Engineer: The target is a PTS EIIA type-2 domain-containing protein from Lactobacillales, possibly just one domain of it.

Target sequence: MISEMFKEDLIDLDVIVSDEAQLFDLIGMRVIEKGVAELGYIAGLEKRELSYPTGLQFPEVSVAFPHVDSKYIKEPFIYIARNSGVLDIRQMGDAAEMSARDFLFLGIKDGSKQSQLLANMMAAFQDSGFVNKFKNVTTKEEMYDLVVSRFEE

Starting binder, a 65-residue minibinder: MTIFERAEEIARELGRRYGKSEKDVFALFYFALMLKDMGFSEEEIREVLADEFSENVDDYWELVR

Predicted structure:
Amino acid sequence: MISEMFKEDLIDLDVIVSDEAQLFDLIGMRVIEKGVAELGYIAGLEKRELSYPTGLQFPEVSVAFPHVDSKYIKEPFIYIARNSGVLDIRQMGDAAEMSARDFLFLGIKDGSKQSQLLANMMAAFQDSGFVNKFKNVTTKEEMYDLVVSRFEE
Amino acid sequence: MTIFERAEEIARELGRRYGKSEKDVFALFYFALMLKDMGFSEEEIREVLADEFSENVDDYWELVR
């Protein structure tokens, strides 16, 4: 079920790291410890992001969508991480330099079954109303309610 | 011209020609990029775009190649 991909304990709005590699280590260990990802998840993230960067510059927010081969995913999930400062990353499609502080780590087992959610996320981040709420939430409970109401209703 | 600048032109054209929201067109472009980034084949992306949005997928496919 798409609604089961979002959980409060898969949200961290208080991350403090200096670069993307540190973020991948931190969040990667958390999803492994929670039993939703395989041990190779972190190395998979690093390898994949190097070759196929995931950052996107939307009109009012920049967001990255780190993901890996489905073989590293035990259970479908989305982990939402917000870092205190922007991190240097690369843009999807052309690898242009960009920065972002918001990351949606994707645990996709079957992309064809989760394509509607992916399309809805791209549309939501184009929407000023959603983005204004997204940027201004400060607790994991508020973020959870926001993404569930937007993507599960 | 970058693929994003070209996508902006296509979004304006489709908005003008068909009355589509430029934000919706750009969202579809980002969606197609995401599918390509995830390893979907050209054929799979084309099929999803056609089934989901009944669009001329050739406009989007050129941008995500």
């Amino acid at each position: 079920m798409i609604s089961e991909m979002f959980k409060e304990d898969l949200i961290d709005l208080d991350v403090i790291v200096s670069d993307e590699a540190q973020l991948f280590d931190l969040i990667g260990m958390r999803v492994i410890e929670k039993g939703v990802a395989e041990l190779g998840y972190i190395a998979g993230l690093e390898k994949r992001e190097l070759s196929y960067p995931t950052g996107l510059q939307f009109p009012e927010v920049s967001v990255a969508f780190p993901h890996v081969d489905s073989k590293y995913i035990k259970e479908p999930f989305i982990y939402i991480a917000r870092n205190s400062g922007v991190l240097d990353i690369r843009q999807m499609g052309d690898a242009a330099e960009m920065s972002a502080r918001d990351f949606l780590f994707l645990g996709i087992k079957d992309g064809s079954k989760q394509s509607q959610l992916l399309a809805n996320m791209m549309a939501a981040f184009q929407d000023s109303g959603f983005v204004n709420k997204f940027k201004n939430v400060t607790t994991k409970e508020e973020m959870y309610d926001l993404v569930v109401s937007r993507f599960e209703e | 011209m970058t693929i994003f600048e070209r996508a902006e032109e296509i979004a304006r054209e489709l908005g003008r020609r068909y009355g589509k929201s430029e934000k919706d067109v750009f969202a579809l472009f980002y969606f197609a990029l995401m599918l390509k980034d995830m390893g979907f084949s050209e054929e799979e992306i084309r099929e999803v775009l056609a089934d989901e949005f009944s669009e001329n997928v050739d406009d989007y496919w050129e941008l995500v190649r």

What is the site like?

Analyst: On the target, hydrophobic L56, F58, F65, M92, L118 and M122 lie among polar R48, H67, D94, S115 and Q126. The binder meets them mainly with its second helix. All structures and outcomes here are model predictions, not measurements. Each design is compared with the parent, the best design so far.

Engineer: By your estimate, does A27→F, in helix 2, strengthen, weaken or preserve binding?

Analyst: It weakens it, by this estimate. A27 rests against the target's A123, and the mutant cannot be placed confidently. A ring probably needs more room.

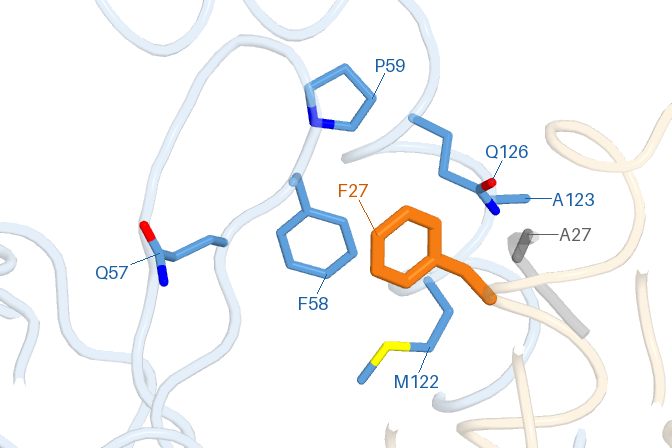
A27→F near target M122, A123 and Q126, with the old side chain gray, the new one orange and target residues blue. The close-ups each come from a single predicted structure, whose polar contacts are dashed; the text follows the consensus of the predictions, so the two can differ.

Engineer: Would F4→Y, in helix 1, be an upgrade?

Analyst: No, a large predicted downgrade. F4 lies against the target's Q91 and D94, while tyrosine leaves the pose uncertain. Its hydroxyl may lack a partner.

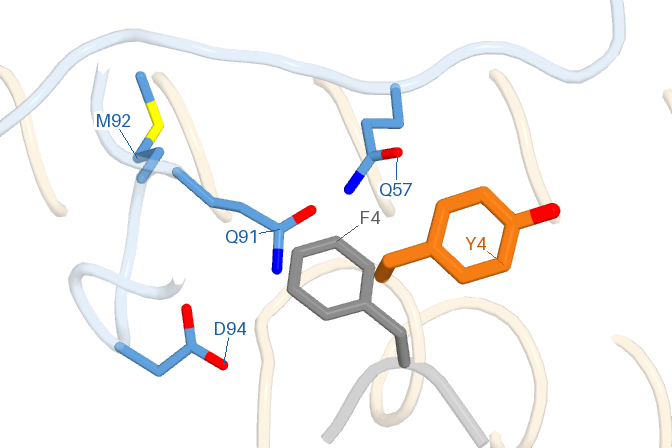
F4→Y near target Q91, M92 and D94.

Engineer: What happens to affinity with K23→A, in helix 2?

Analyst: Predicted affinity falls sharply, and no reliable pose emerges. Alanine probably cannot reach the target's Q126 as lysine does.

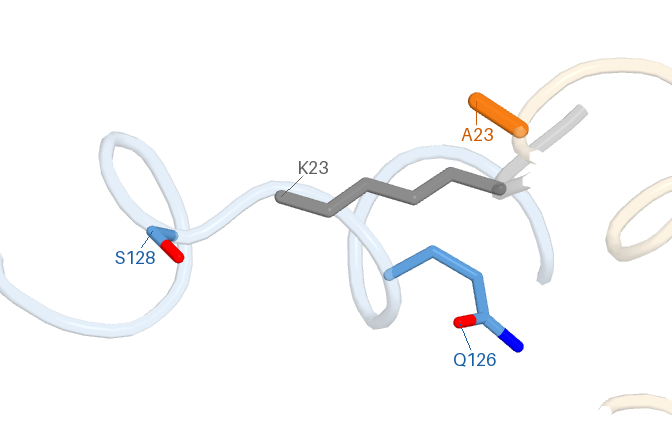
K23→A, laid onto the parent's pose, near target Q126 and S128.

Engineer: Is L33→F, in the same helix, bad news for binding?

Analyst: Yes, very bad in the prediction, with no settled placement. L33 fits against the target's M92 and G93, where a rigid ring may crowd the backbone.

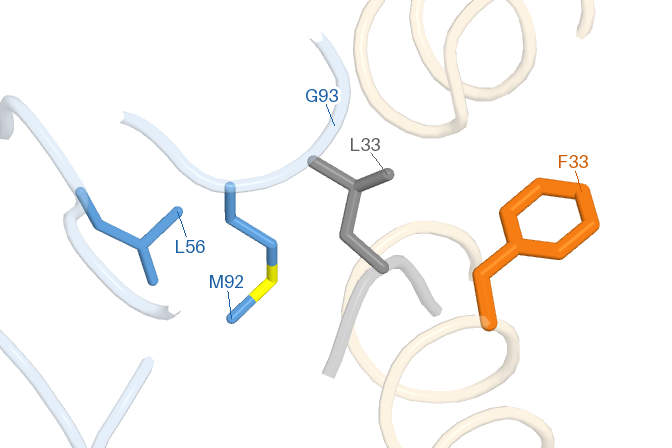
L33→F near target L56, M92 and G93.

Engineer: Do I3→V and F4→L together weaken binding?

Analyst: Yes, as modelled, and the pose becomes doubtful. Both shrink side chains covering the target's Q91, G93 and D94, which may loosen packing. Neither can be blamed individually.

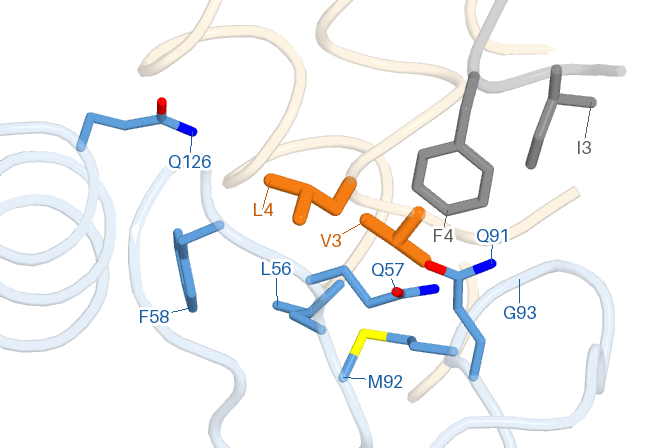
I3→V and F4→L, laid onto the parent's pose, near target Q91, M92 and G93.

Engineer: What is your estimate for L33→I with M38→L?

Analyst: Much weaker predicted binding, without a dependable pose. L33 meets the target's M92 and G93, and M38 its H67, I108 and L118. Both replacements stay hydrophobic, so shape probably matters at one or both positions.

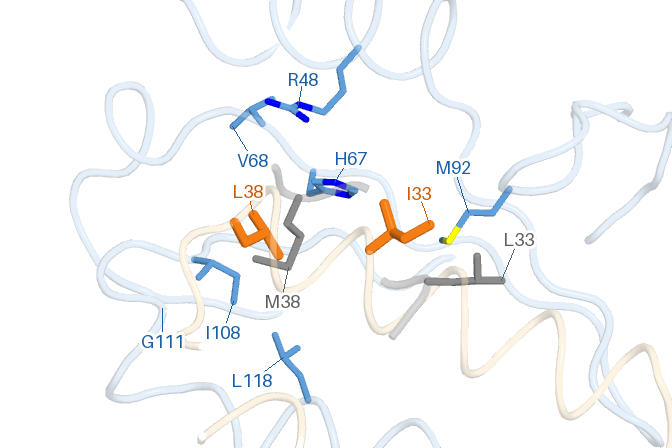
L33→I and M38→L near target H67, M92, I108 and L118.

Engineer: Suppose we swap in F31→T, in helix 2. An upgrade?

Analyst: Yes, a predicted upgrade. F31 touches the target's S115, L118, A119 and M122, and threonine keeps only the last two. However, the binder's M34 now reaches L118, while its L35 and F40 reach S115. Removing the ring seems to let neighbors settle in. This becomes the parent.

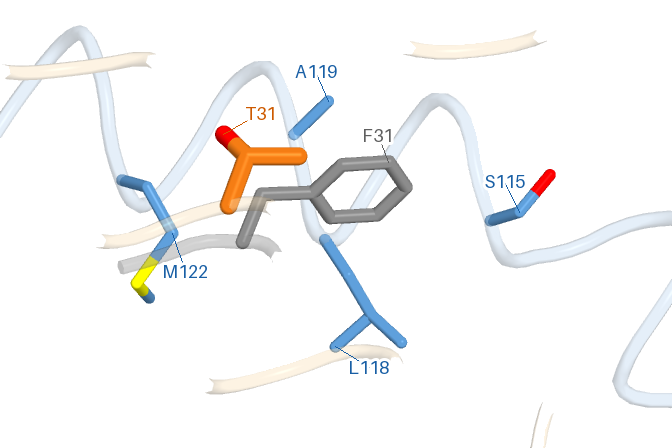
F31→T near target S115, L118, A119 and M122.

Engineer: How does affinity respond to K23→F?

Analyst: It drops steeply in the model, and the binder's position is unclear. Since alanine also fares poorly, lysine's flexible reach or charge may matter beside the target's Q126.

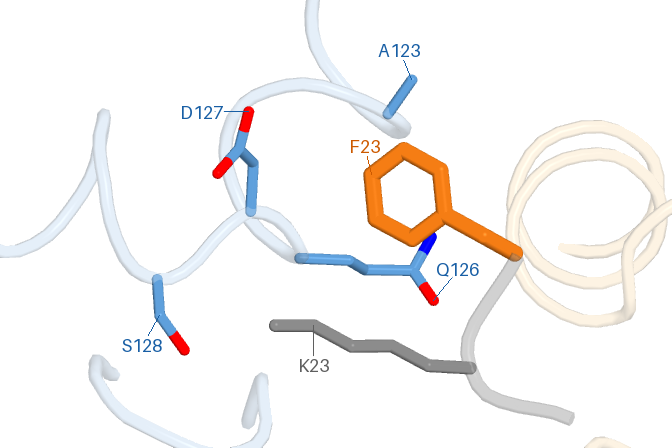
K23→F near target A123, Q126 and D127.

Engineer: Is E52→D, in helix 3, bad news?

Analyst: Yes, the prediction is far worse and offers no trustworthy pose. E52 hydrogen-bonds to the target's Q116 and touches A119. Aspartate keeps the charge but, one carbon shorter, may fall short.

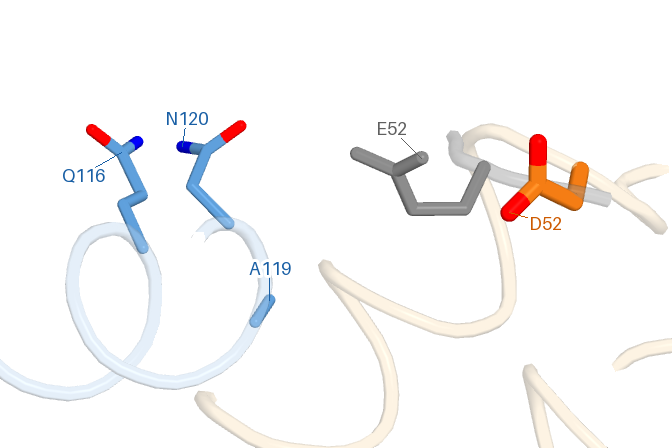
E52→D near target Q116, A119 and N120.

Engineer: Does T31→I weaken binding?

Analyst: Yes, greatly, in the model, with no firm placement. T31 sits against the target's A119 and M122. Threonine outdoes both isoleucine and phenylalanine, suggesting a preference for something small or polar.

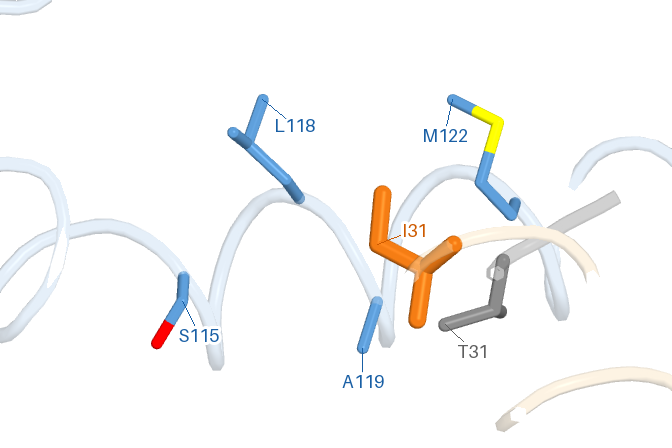
T31→I near target L118, A119 and M122.

Engineer: Does F4→W, with F40→Y in the loop after helix 2, strengthen, weaken or preserve binding?

Analyst: The pair strengthens it, by this estimate. W4 keeps the target's Q91 and D94, takes over L56 from the binder's Y30, and hydrogen-bonds to the backbone of target M92. Y40 gives up packing on the target's G111 and L118 but hydrogen-bonds to its S115 backbone. The binder's A27 and Y30 also gain contact with target Q126. Each new ring offers a hydrogen-bond donor, though credit cannot be divided. Both carry forward.

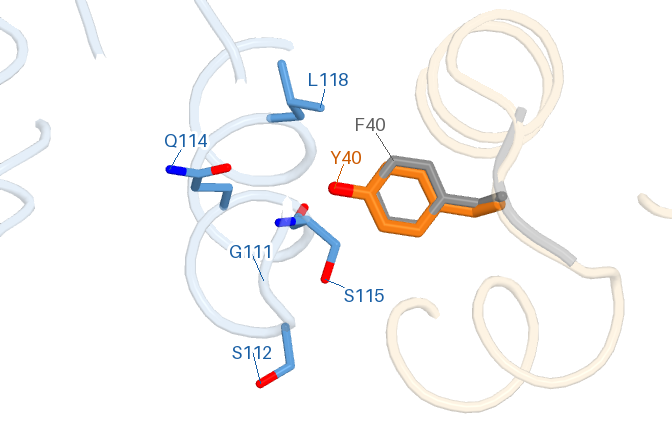
F40→Y near target G111, S115 and L118.

Engineer: Would D37→N, in helix 2, be an upgrade?

Analyst: No, a major computed downgrade. Neutral asparagine keeps the backbone hydrogen bond to the target's R48 and the packing on M92, but loses the salt bridge to R48 and the hydrogen bond to H67. The charge appears important.

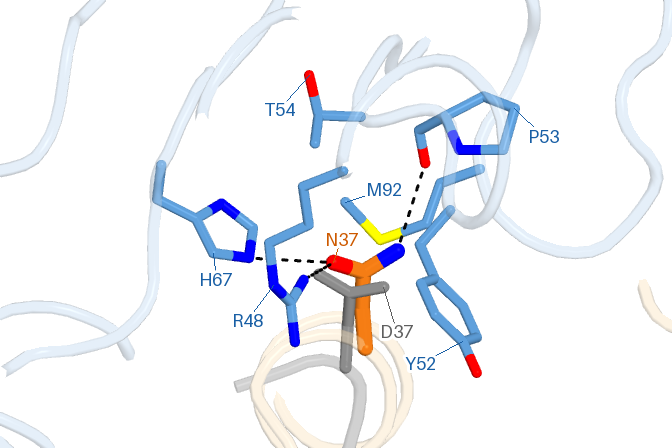
D37→N near target R48, H67 and M92.

Engineer: What does S54→G, in a loop, do to affinity?

Analyst: Predicted affinity falls. Neither residue touches the target steadily, and the binder's Y30 even regains target L56, so the contacts don't explain it.

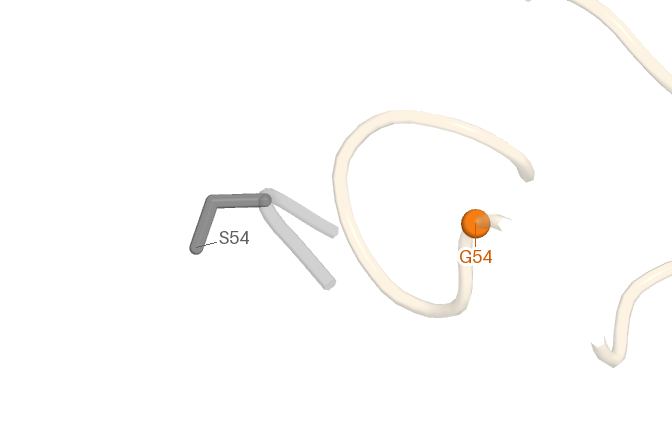
S54→G, with the parent laid onto the new pose and no target residue close enough to draw.

Engineer: Is T2→N, near the N-terminus, bad news?

Analyst: No, good news in the prediction. Threonine only grazes the target's D94, whereas asparagine hydrogen-bonds to it, probably helped by its longer reach. The binder's Y30 regains target L56, and its T31 loses target M122. This is the new parent.

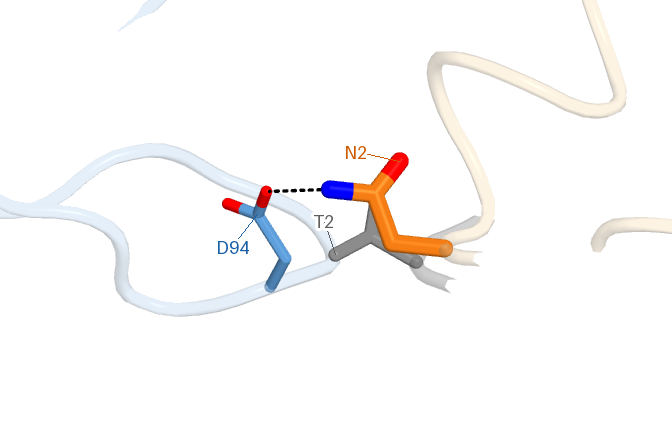
T2→N near target D94.

Engineer: Do M34→A and D37→N together weaken binding?

Analyst: Yes, as computed. Alanine keeps the target's M122 but abandons F65, M92 and L118. N37 hydrogen-bonds to the target's H67 and P53 backbone, yet again lacks the R48 salt bridge. The new bonds apparently don't repay the combined losses.

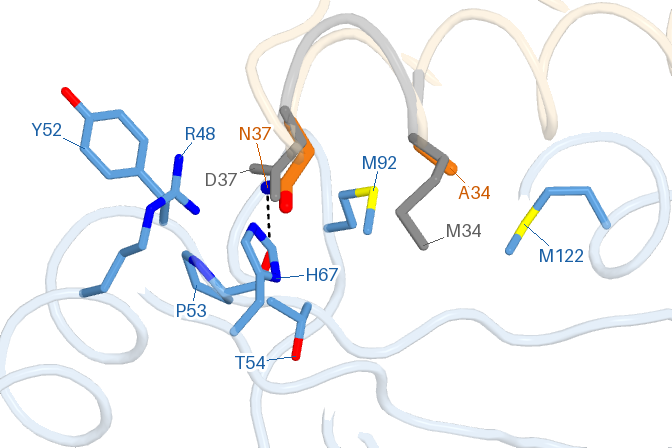
M34→A and D37→N near target R48, P53, H67, M92 and M122.

Engineer: What is your estimate for Y30→R, in helix 2?

Analyst: Weaker predicted binding. Arginine still touches the target's L56 and F58 and hydrogen-bonds to Q126, but loses M122 and Q57, including the bond to Q57's backbone. An aromatic ring probably suits this largely hydrophobic patch better.

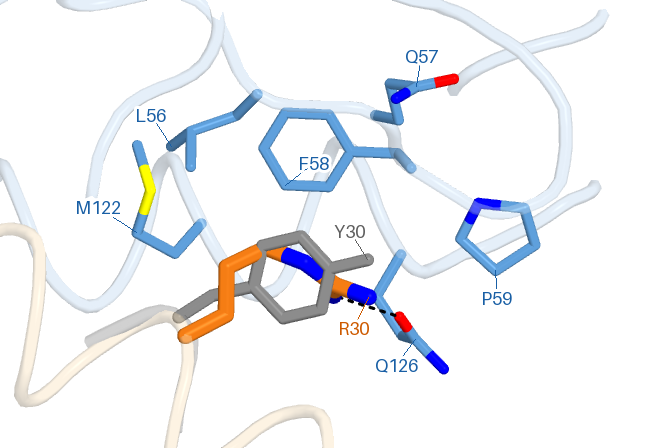
Y30→R near target L56, Q57, F58, M122 and Q126.

Engineer: Which design is best overall?

Analyst: The one combining T2→N, F4→W, F31→T and F40→Y. It is predicted to bind far better than the start, with a confidently modelled interface.

Final sequence: MNIWERAEEIARELGRRYGKSEKDVFALFYTALMLKDMGYSEEEIREVLADEFSENVDDYWELVR

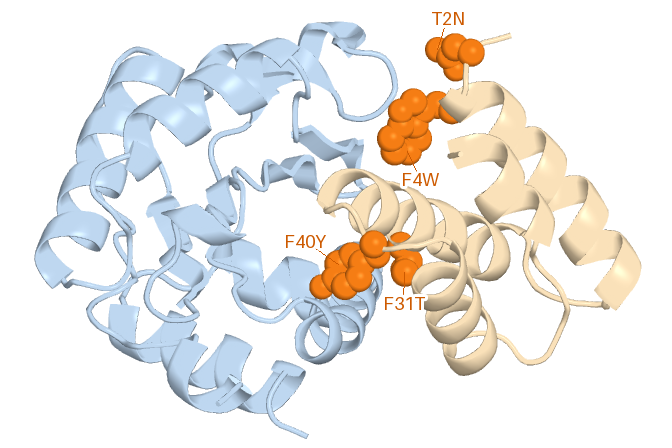
The final complex, with the target pale blue, the binder pale orange and the changed side chains as orange spheres.

Engineer: So what does this target want from a binder?

Analyst: The predictions favor a hydrophobic core on helix 2: aromatic Y30 against the target's L56, F58 and M122, L33 against M92, and flexible M34 and M38 against F65, I108 and L118. They favor a negative charge at binder position 37, facing the target's R48 and H67, and small residues at 27 and 31. Around that core they favor hydrogen-bond donors: N2 for the target's D94 and, tested only as a pair, W4 and Y40 for the target's backbone at M92 and S115.

They also favor keeping the binder's K23, E52 and S54, although none makes a steady contact in the final model. They disfavor bulk at 27, 31 and 33, tyrosine at 4, arginine at 30, and even the conservative-looking E52→D and D37→N.